Recognition of Segniliparus EspC by a designed antibody Fv

The target was EspC, an excreted virulence factor of the type VII (ESX) secretion system of Segniliparus. The site was a helical surface on which a tryptophan lay among charged and polar side chains.

Target sequence: MKLNTERARQAGREVLTAAEELKSDQTPDSLRSASQRLRGLELSDALSDAATGYEDFLRRFGNELEWLGNTVVSAADVVDMTEEAAKASFDQVDIPV

Starting Fv: VH: EVQLVESGGGLVQPGGSLRLSCAASGYTFSDYGMHWVRQAPGKGLEWIGGILPSSGTTIFSPKFKGRFTISADTSKNTAYLQMNSLRAEDTAVYYCARDLTRFAFAYWGQGTLVTVSS VL: DIQMTQSPSSLSASVGDRVTITCRASSSSDVLLVHWYQQKPGKAPKLLIYSTSKLQSGVPSRFSGSRSGTDFTLTISSLQPEDFATYYCQQNRLPLTFGQGTKVEIK

Modelled complex:
């Protein structure tokens, strides 16, 4: 059976959904709020550093997933268009001899 | 502080090749996508493709796949657009643009003109 | 491929006018986002609105973006002299595509 491009496309969309969730994560903002409430304490700097580090991770990983997911969806679309073109060719020349 | 500077544009004959460079500064080069967008004289904007330097993953408009390639050198903070088999209709100003998020282009270079003279 | 049909192609307006520019997407998607750019002659595009309705840093609040169905709208609430330019929409699904542009001119 032809590779299930529908399964590949769905997997790509799930990756894109995960990328959006990572980019929408507000944990860095929450850590910064906690850091500001603890200003003057040693923990404040640690929370600020953690917020920055986690924000950088979320951005980087989210971007990697976004590019991966779009690549998978695009590849599945190309495969489907190629098979439709081949089927249309057969339909045009399938007159038996 | 984010700066993008295109270079390598100029006059080229049909069938020729040209490599454009986009030198980036003021941010962590590998973390953000870099894209190429062109604009023919008096015309609108046209996306060519992009690269995410951290993974080397490229994405392309189907119109340009096969003739154009995109690469990046993270040691030089530079992205490249290699253009082959150039035609008169490839005459345009070529921009590099940095992705903010979700393929929004927050930072653009000044553009470099490529003229393909028949 | 999703095509963005931008309207009007051009318009004439006076300082202080409310200006509305529309991009219509060729297909519907709940995850489709549109970005808006301003371009002046001889300059690179400048991002105004991203993710349909978010204002880019340093952009005046008279610019706003919205969506209704497949229609995405850029609004300038009170046109200023520096707003005479060409405006482009751009959708975020692969392949990325721009609208054909809307030139905003002095009446």
């Amino acid at each position: 059976m032809k590779l299930n491009t529908e399964r590949a496309r769905q997997a790509g969309r799930e990756v894109l959904t995960a990328a959006e969730e990572l980019k929408s994560d507000q944990t860095p903002d929450s850590l910064r709020s906690a850091s500001q409430r603890l200003r003057g304490l040693e923990l404040s700097d640690a929370l600020s550093d953690a917020a920055t580090g986690y924000e950088d991770f979320l951005r980087r990983f989210g971007n990697e997933l976004e590019w991966l997911g779009n690549t998978v969806v695009s590849a599945a679309d190309v495969v489907d268009m190629t098979e439709e073109a081949a089927k249309a060719s057969f339909d045009q020349v399938d007159i038996p001899v | 502080e984010v700066q993008l500077v295109e270079s390598g544009g100029g006059l080229v004959q049909p069938g020729g090749s040209l490599r454009l460079s986009c030198a980036a500064s003021g941010y962590t080069f590998s973390d953000y996508g870099m894209h190429w967008v062109r604009q023919a004289p008096g015309k609108g904007l046209e996306w060519i493709g992009g690269i995410l330097p951290s993974s080397g993953t490229t994405i392309f408009s189907p119109k340009f796949k096969g003739r154009f390639t995109i690469s990046a050198d993270t040691s030089k903070n530079t992205a490249y657009l290699q253009m082959n088999s150039l035609r008169a209709e490839d005459t345009a100003v070529y921009y590099c643009a940095r992705d903010l998020t979700r393929f929004a282009f927050a930072y653009w270079g000044q553009g470099t003109l490529v003229t393909v003279s028949s | 491929d999703i095509q963005m049909t931008q309207s009007p192609s051009s318009l004439s307006a006076s300082v202080g006018d409310r200006v509305t520019i529309t991009c219509r997407a060729s297909s519907s998607s709940d995850v489709l986002l549109v970005h808006w750019y301003q371009q002046k002659p001889g300059k690179a595009p400048k991002l105004l609105i991203y993710s349909t309705s978010k204002l880019q840093s340093g952009v005046p609040s008279r610019f706003s973006g919205s969506r209704s169905g497949t229609d995405f709208t850029l609004t300038i609430s009170s046109l200023q002299p520096e707003d005479f330019a060409t405006y482009y929409c751009q959708q975020n699904r692969l392949p990325l595509t721009f609208g054909q542009g809307t030139k905003v001119e002095i009446k």

Every structure and binding effect described here was computed rather than measured. The prefixes H: and L: mark the antibody's heavy and light chains, and unprefixed residues belong to the target. Numbering is sequential along each chain. Each step began from the template, the best design up to that point.

Step 1. Valine in place of H:Gly33, in CDR-H1, was predicted to leave the Fv less able to bind. The glycine had only grazed Trp67, and the variant had no reliable bound arrangement. There may have been too little room for a branched side chain beside the indole ring. Glycine was kept.

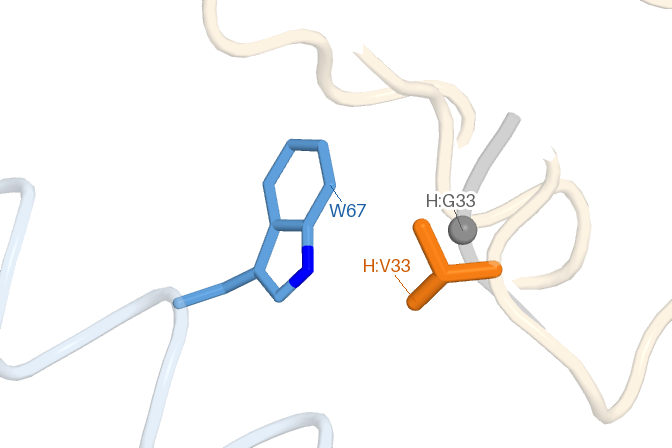
Valine in place of H:Gly33 near Trp67, with the old residue gray, the new one orange and target residues blue. Dashes in these pictures mark polar contacts in a single prediction; the discussion ignores those that don't recur across predictions.

Step 2. Leucine in place of H:Ile51 and glycine in place of H:Ser54, both in CDR-H2, stabilized the modelled complex. Either residue at H:51 just brushed Trp67, while the glycine gave up serine's hydrogen bond to Glu64. Elsewhere, L:Val31 came to rest against Arg13, and like charges drew close: H:Asp31 to Asp56, and L:Arg93 to Arg9. These contacts did not readily explain the gain, and neither mutation could be credited alone. Both entered the template.

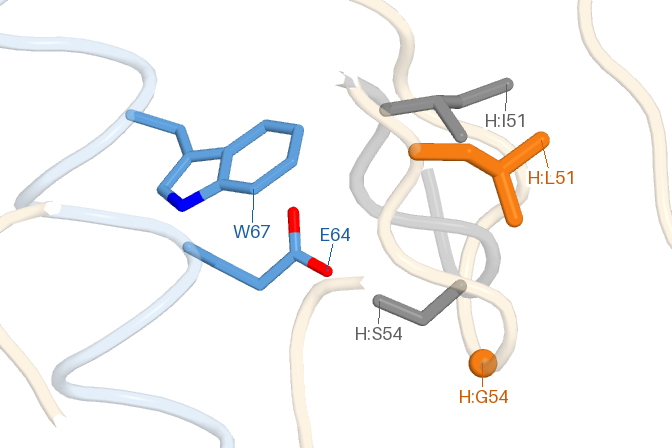
Glycine in place of H:Ser54 and leucine in place of H:Ile51, with Glu64 and Trp67.

Step 3. With proline in place of H:Gly50 in CDR-H2 and serine in place of H:Phe103 in CDR-H3, the predicted association deteriorated sharply. The phenylalanine had lain against Trp67 and Asn70, and the glycine at the fringe of Trp67. The variant could not be placed with confidence. Loss of the aromatic surface or proline's constraint on the backbone could have been responsible, and neither mutation was kept.

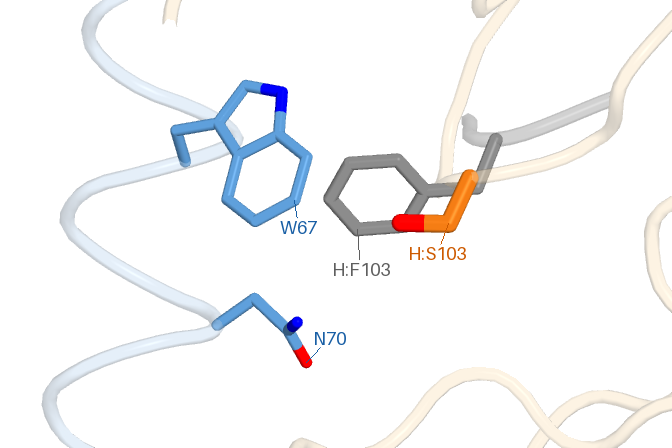
Serine in place of H:Phe103, with Trp67 and Asn70.

Step 4. Versus the template, the variant with isoleucine in place of H:Leu52 and arginine in place of H:Ser55 was computed to be much the weaker binder. In CDR-H2, the leucine had fitted against Asn63, Glu64 and Trp67, and the serine had hydrogen-bonded to Glu64. No dependable complex emerged. Although arginine can pair with glutamate, its bulk or isoleucine's different branching may have spoiled the fit. The template stood.

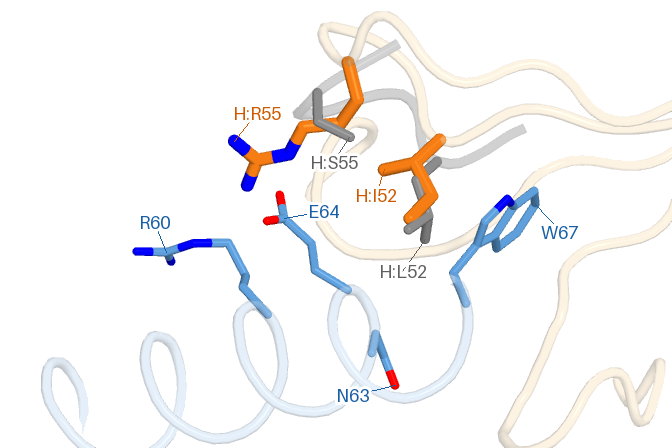
Isoleucine in place of H:Leu52 and arginine in place of H:Ser55, with Arg60, Asn63, Glu64 and Trp67.

Step 5. After serine was put in place of H:Thr57, in CDR-H2, the Fv was expected to bind more loosely. Threonine had hydrogen-bonded to Glu64, whereas serine merely skimmed Trp67. Both carry a hydroxyl, so threonine's methyl group may have helped orient it in this setting. Threonine stayed in the template.

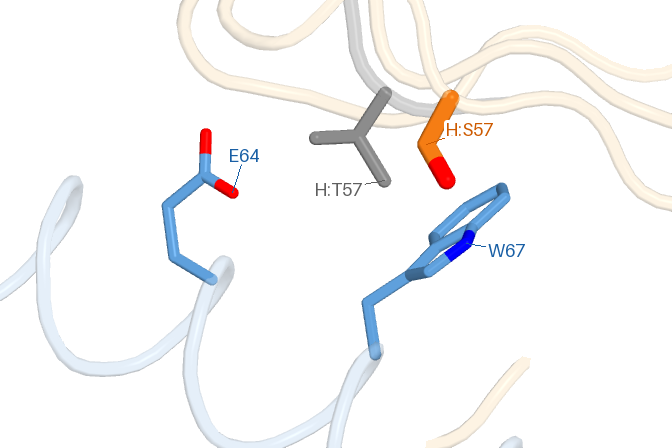
Serine in place of H:Thr57, with Glu64 and Trp67.

Step 6. Arginine in place of H:His35, in CDR-H1, was predicted to leave the Fv far less able to bind. The histidine had rested against Trp67, and the variant found no convincing position on the target. A long, charged side chain was probably a poor substitute for a compact ring beside the indole. Histidine was retained.

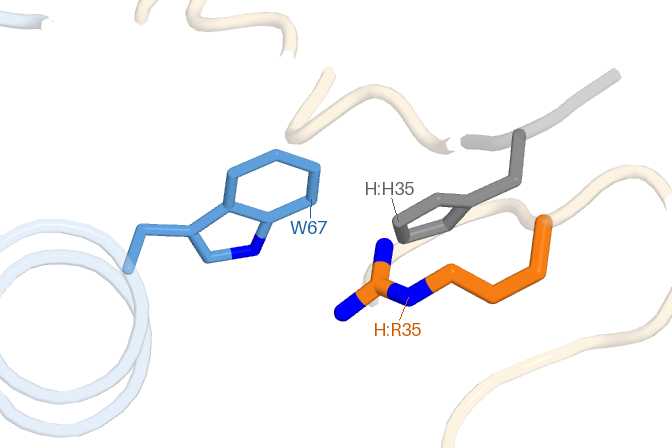
Arginine in place of H:His35, with Trp67.

Step 7. Arginine in place of H:Gly50, together with isoleucine in place of L:Pro95 in CDR-L3, greatly destabilized the modelled complex. The original residues had made only glancing contact, with Trp67 and Ser74 respectively, and the variant's binding geometry was uncertain. Crowding near the tryptophan or a change in loop shape seemed likelier causes than lost contacts. Both mutations were dropped.

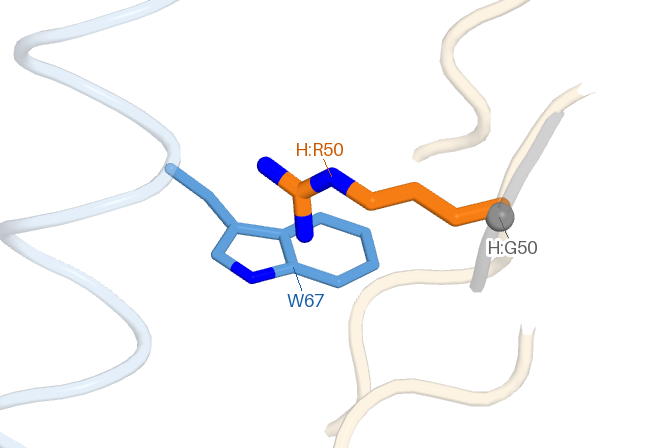
Arginine in place of H:Gly50 near Trp67, with the variant laid onto the template's pose.

Step 8. With isoleucine back in place of H:Leu51 and leucine in place of H:Phe103, the predicted association deteriorated. No trustworthy arrangement replaced the phenyl ring's packing against Trp67 and Asn70. Isoleucine had been accommodated at H:51 in the starting Fv, so suspicion fell on the loss of the flat ring, though this step did not isolate it. The template was unchanged.

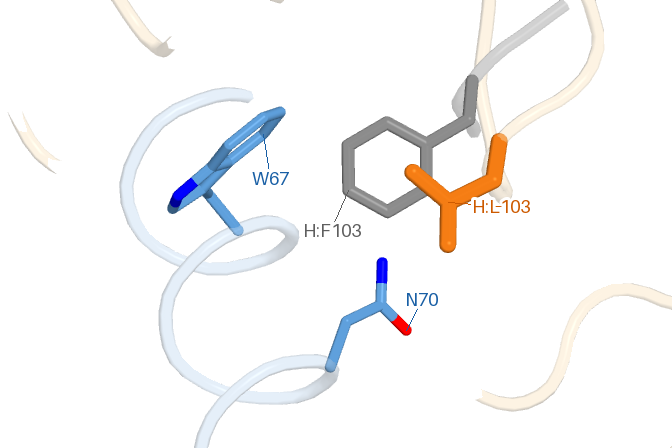
Leucine in place of H:Phe103, with Trp67 and Asn70.

Step 9. Versus the template, the variant with tyrosine in place of H:Ile59 in CDR-H2 and threonine in place of H:Phe103 was computed to be a far weaker binder. Both original side chains had leaned on Trp67, and the variant lacked a well-defined binding mode. Enlarging one neighbour of the indole while shrinking another plausibly disrupted its nonpolar surroundings. Neither mutation was carried forward.

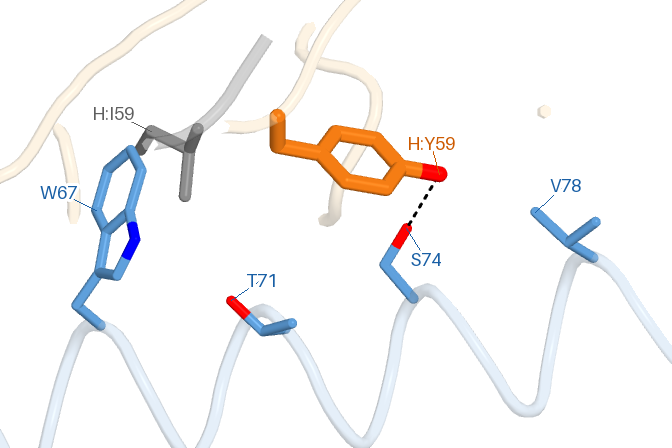
Tyrosine in place of H:Ile59, with Trp67, Thr71, Ser74 and Val78.

Step 10. After asparagine was put in place of H:Asp31 in CDR-H1 and serine in place of H:Thr57, the Fv was expected to bind much more tightly. The aspartate had formed salt bridges with Arg59 and Arg60 but sat close to the like charge of Asp56. Asparagine hydrogen-bonded to Asp56 and Arg60, packed against Asp56 and Arg59, and kept the backbone hydrogen bond to Asn63. This time H:Ser57 preserved the bond to Glu64. Elsewhere, H:Thr101 gained a hydrogen bond to Glu66, and L:Arg93 gained one to Asn70 while leaving Arg9 and losing a salt bridge with Asp77. Since the serine alone had been unfavourable in step 5, the benefit probably depended on the neutral amide, which turned a repulsion into a hydrogen bond. Both mutations entered the template.

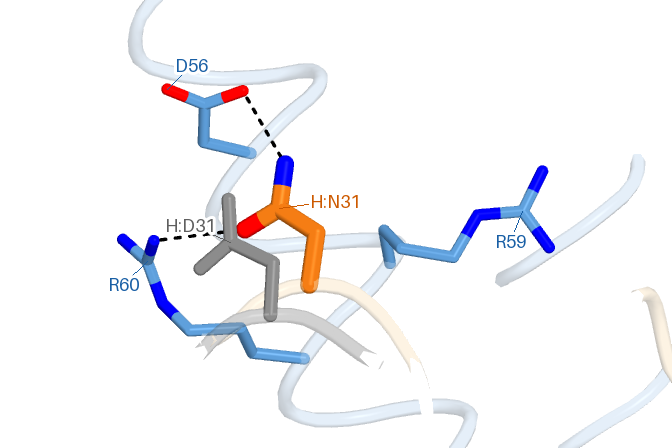
Asparagine in place of H:Asp31, with Asp56, Arg59 and Arg60.

Step 11. Tyrosine in place of H:Leu100, in CDR-H3, was predicted to leave the Fv better able to bind. Leucine had lightly touched Arg59, and tyrosine touched Lys23 and Arg59 just as lightly. H:Asp99 no longer lay near the like charge of Glu66, but H:Thr101 lost hydrogen bonds to Lys23 and Glu66. Relief of repulsion may have contributed, although the contacts gave no clear explanation. The tyrosine joined the template.

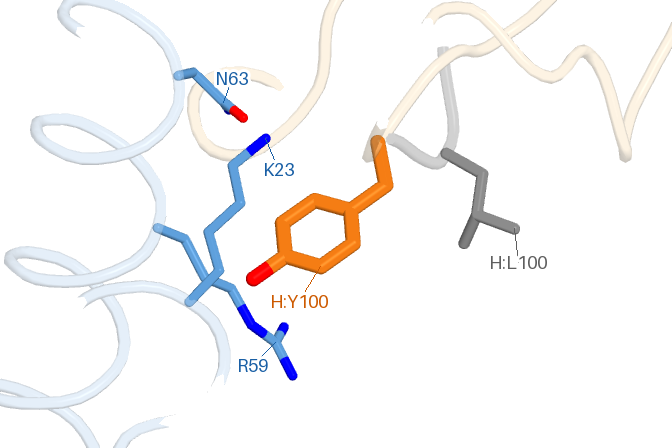
Tyrosine in place of H:Leu100, with Lys23, Arg59 and Asn63.

Step 12. Glycine in place of H:Asp99 in CDR-H3 and tryptophan in place of L:Arg93 in CDR-L3 severely destabilized the modelled complex. The aspartate had scarcely reached Trp67, while the arginine had hydrogen-bonded to Asn70. The variant could not be positioned reliably, perhaps because glycine loosened its loop or the bulky indole did not suit the arginine's polar role. The template stood.

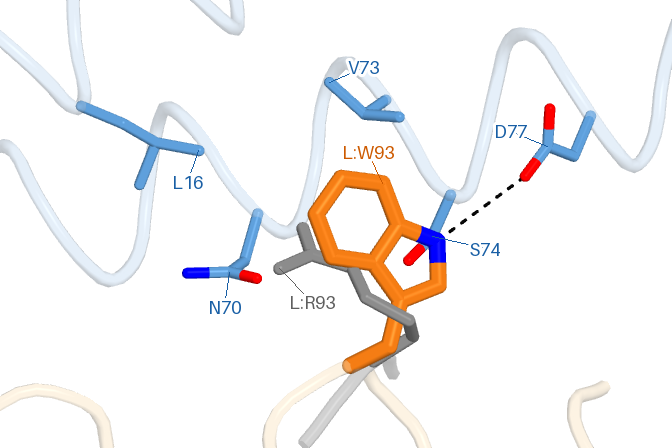
Tryptophan in place of L:Arg93, with Leu16, Asn70, Val73, Ser74 and Asp77.

Step 13. With valine in place of H:Leu52 and glutamate in place of H:Ser55, the predicted association deteriorated steeply. Leucine's packing and serine's hydrogen bond gave way to an ill-defined complex. Valine may have been too short to cover Asn63, Glu64 and Trp67, and glutamate may have repelled Glu64. As in step 4, the two effects could not be separated, and both mutations were discarded.

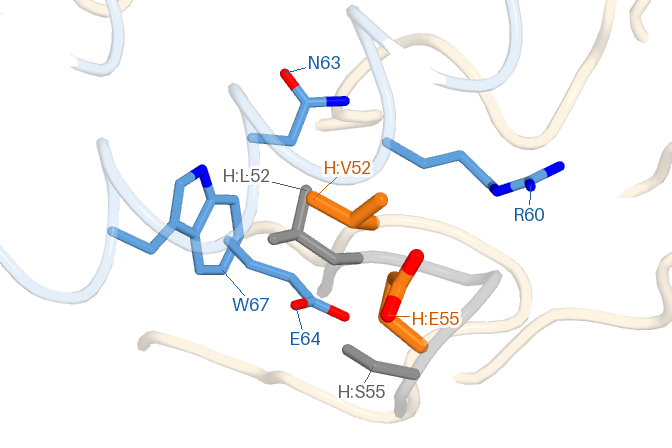
Valine in place of H:Leu52 and glutamate in place of H:Ser55, with Arg60, Asn63, Glu64 and Trp67.

Step 14. Versus the template, the variant with asparagine in place of H:Thr101, in CDR-H3, was computed to be about as good a binder. Threonine had been in marginal contact with Lys23 and Glu66. Asparagine hydrogen-bonded to Lys23, the Fv shifted on the target, and L:Tyr50 met Val97. The new contacts brought no evident net benefit, and threonine remained.

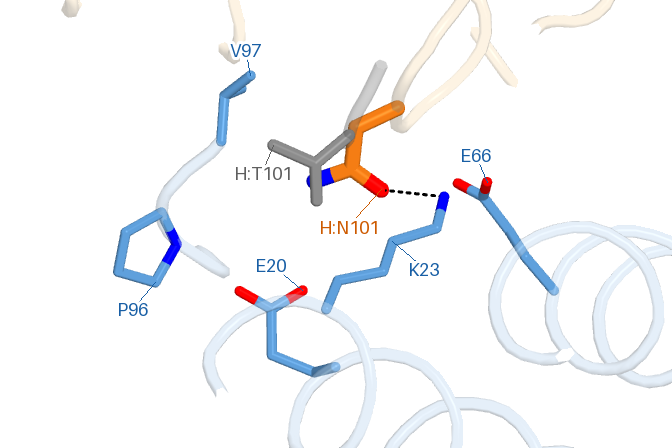
Asparagine in place of H:Thr101, with Glu20, Lys23, Glu66, Pro96 and Val97.

Step 15. After serine was put in place of H:Arg102 in CDR-H3 and tyrosine in place of L:Arg93, the Fv was expected to bind far more loosely. Serine kept the backbone hydrogen bond to Glu66 but lost the salt bridge with Glu20. Tyrosine exchanged the hydrogen bond to Asn70 for packing against Val73, which apparently could not make up for the polar losses. Both arginines were retained.

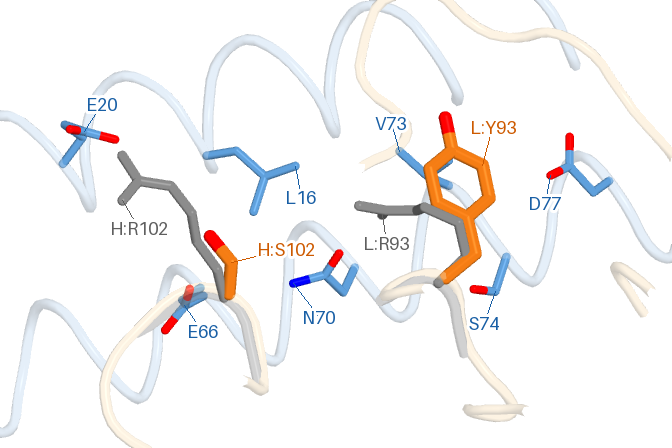
Tyrosine in place of L:Arg93 and serine in place of H:Arg102, with target residues including Glu20, Glu66, Asn70 and Val73.

The best design was the template from step 11, predicted to bind far better than the starting Fv. It differed from the start by H:Asn31, H:Leu51, H:Gly54, H:Ser57 and H:Tyr100.

Final Fv: VH: EVQLVESGGGLVQPGGSLRLSCAASGYTFSNYGMHWVRQAPGKGLEWIGGLLPGSGSTIFSPKFKGRFTISADTSKNTAYLQMNSLRAEDTAVYYCARDYTRFAFAYWGQGTLVTVSS VL: DIQMTQSPSSLSASVGDRVTITCRASSSSDVLLVHWYQQKPGKAPKLLIYSTSKLQSGVPSRFSGSRSGTDFTLTISSLQPEDFATYYCQQNRLPLTFGQGTKVEIK

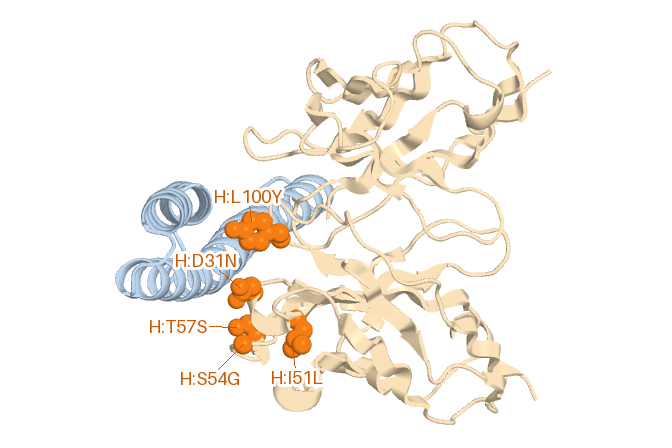
The final complex, with EspC pale blue, the Fv pale orange and the side chains that differ from the start as orange spheres.

The predictions favored a binder that enclosed Trp67 with rings at H:35 and H:103 and aliphatic side chains at H:52 and H:59, while keeping glycine at H:33 and H:50. Around this core they favored a neutral amide at H:31 facing Asp56 and Arg60, small hydroxyl side chains at H:55 and H:57 for Glu64, and arginines at H:102 for Glu20 and L:93 for Asn70. L:Asp30 and L:Val31 at Arg13, L:Leu94 at Asn70 and Ser74, and H:Tyr32 at Arg59 completed the modelled interface but were never varied. H:Tyr100 and the pair of H:Leu51 and H:Gly54 were favored despite little direct contact. Although often drawn from paired mutations, the predictions argued against crowding Trp67, removing the ring at H:103, stripping out the two arginines, or setting an acidic side chain beside Asp56 or Glu64.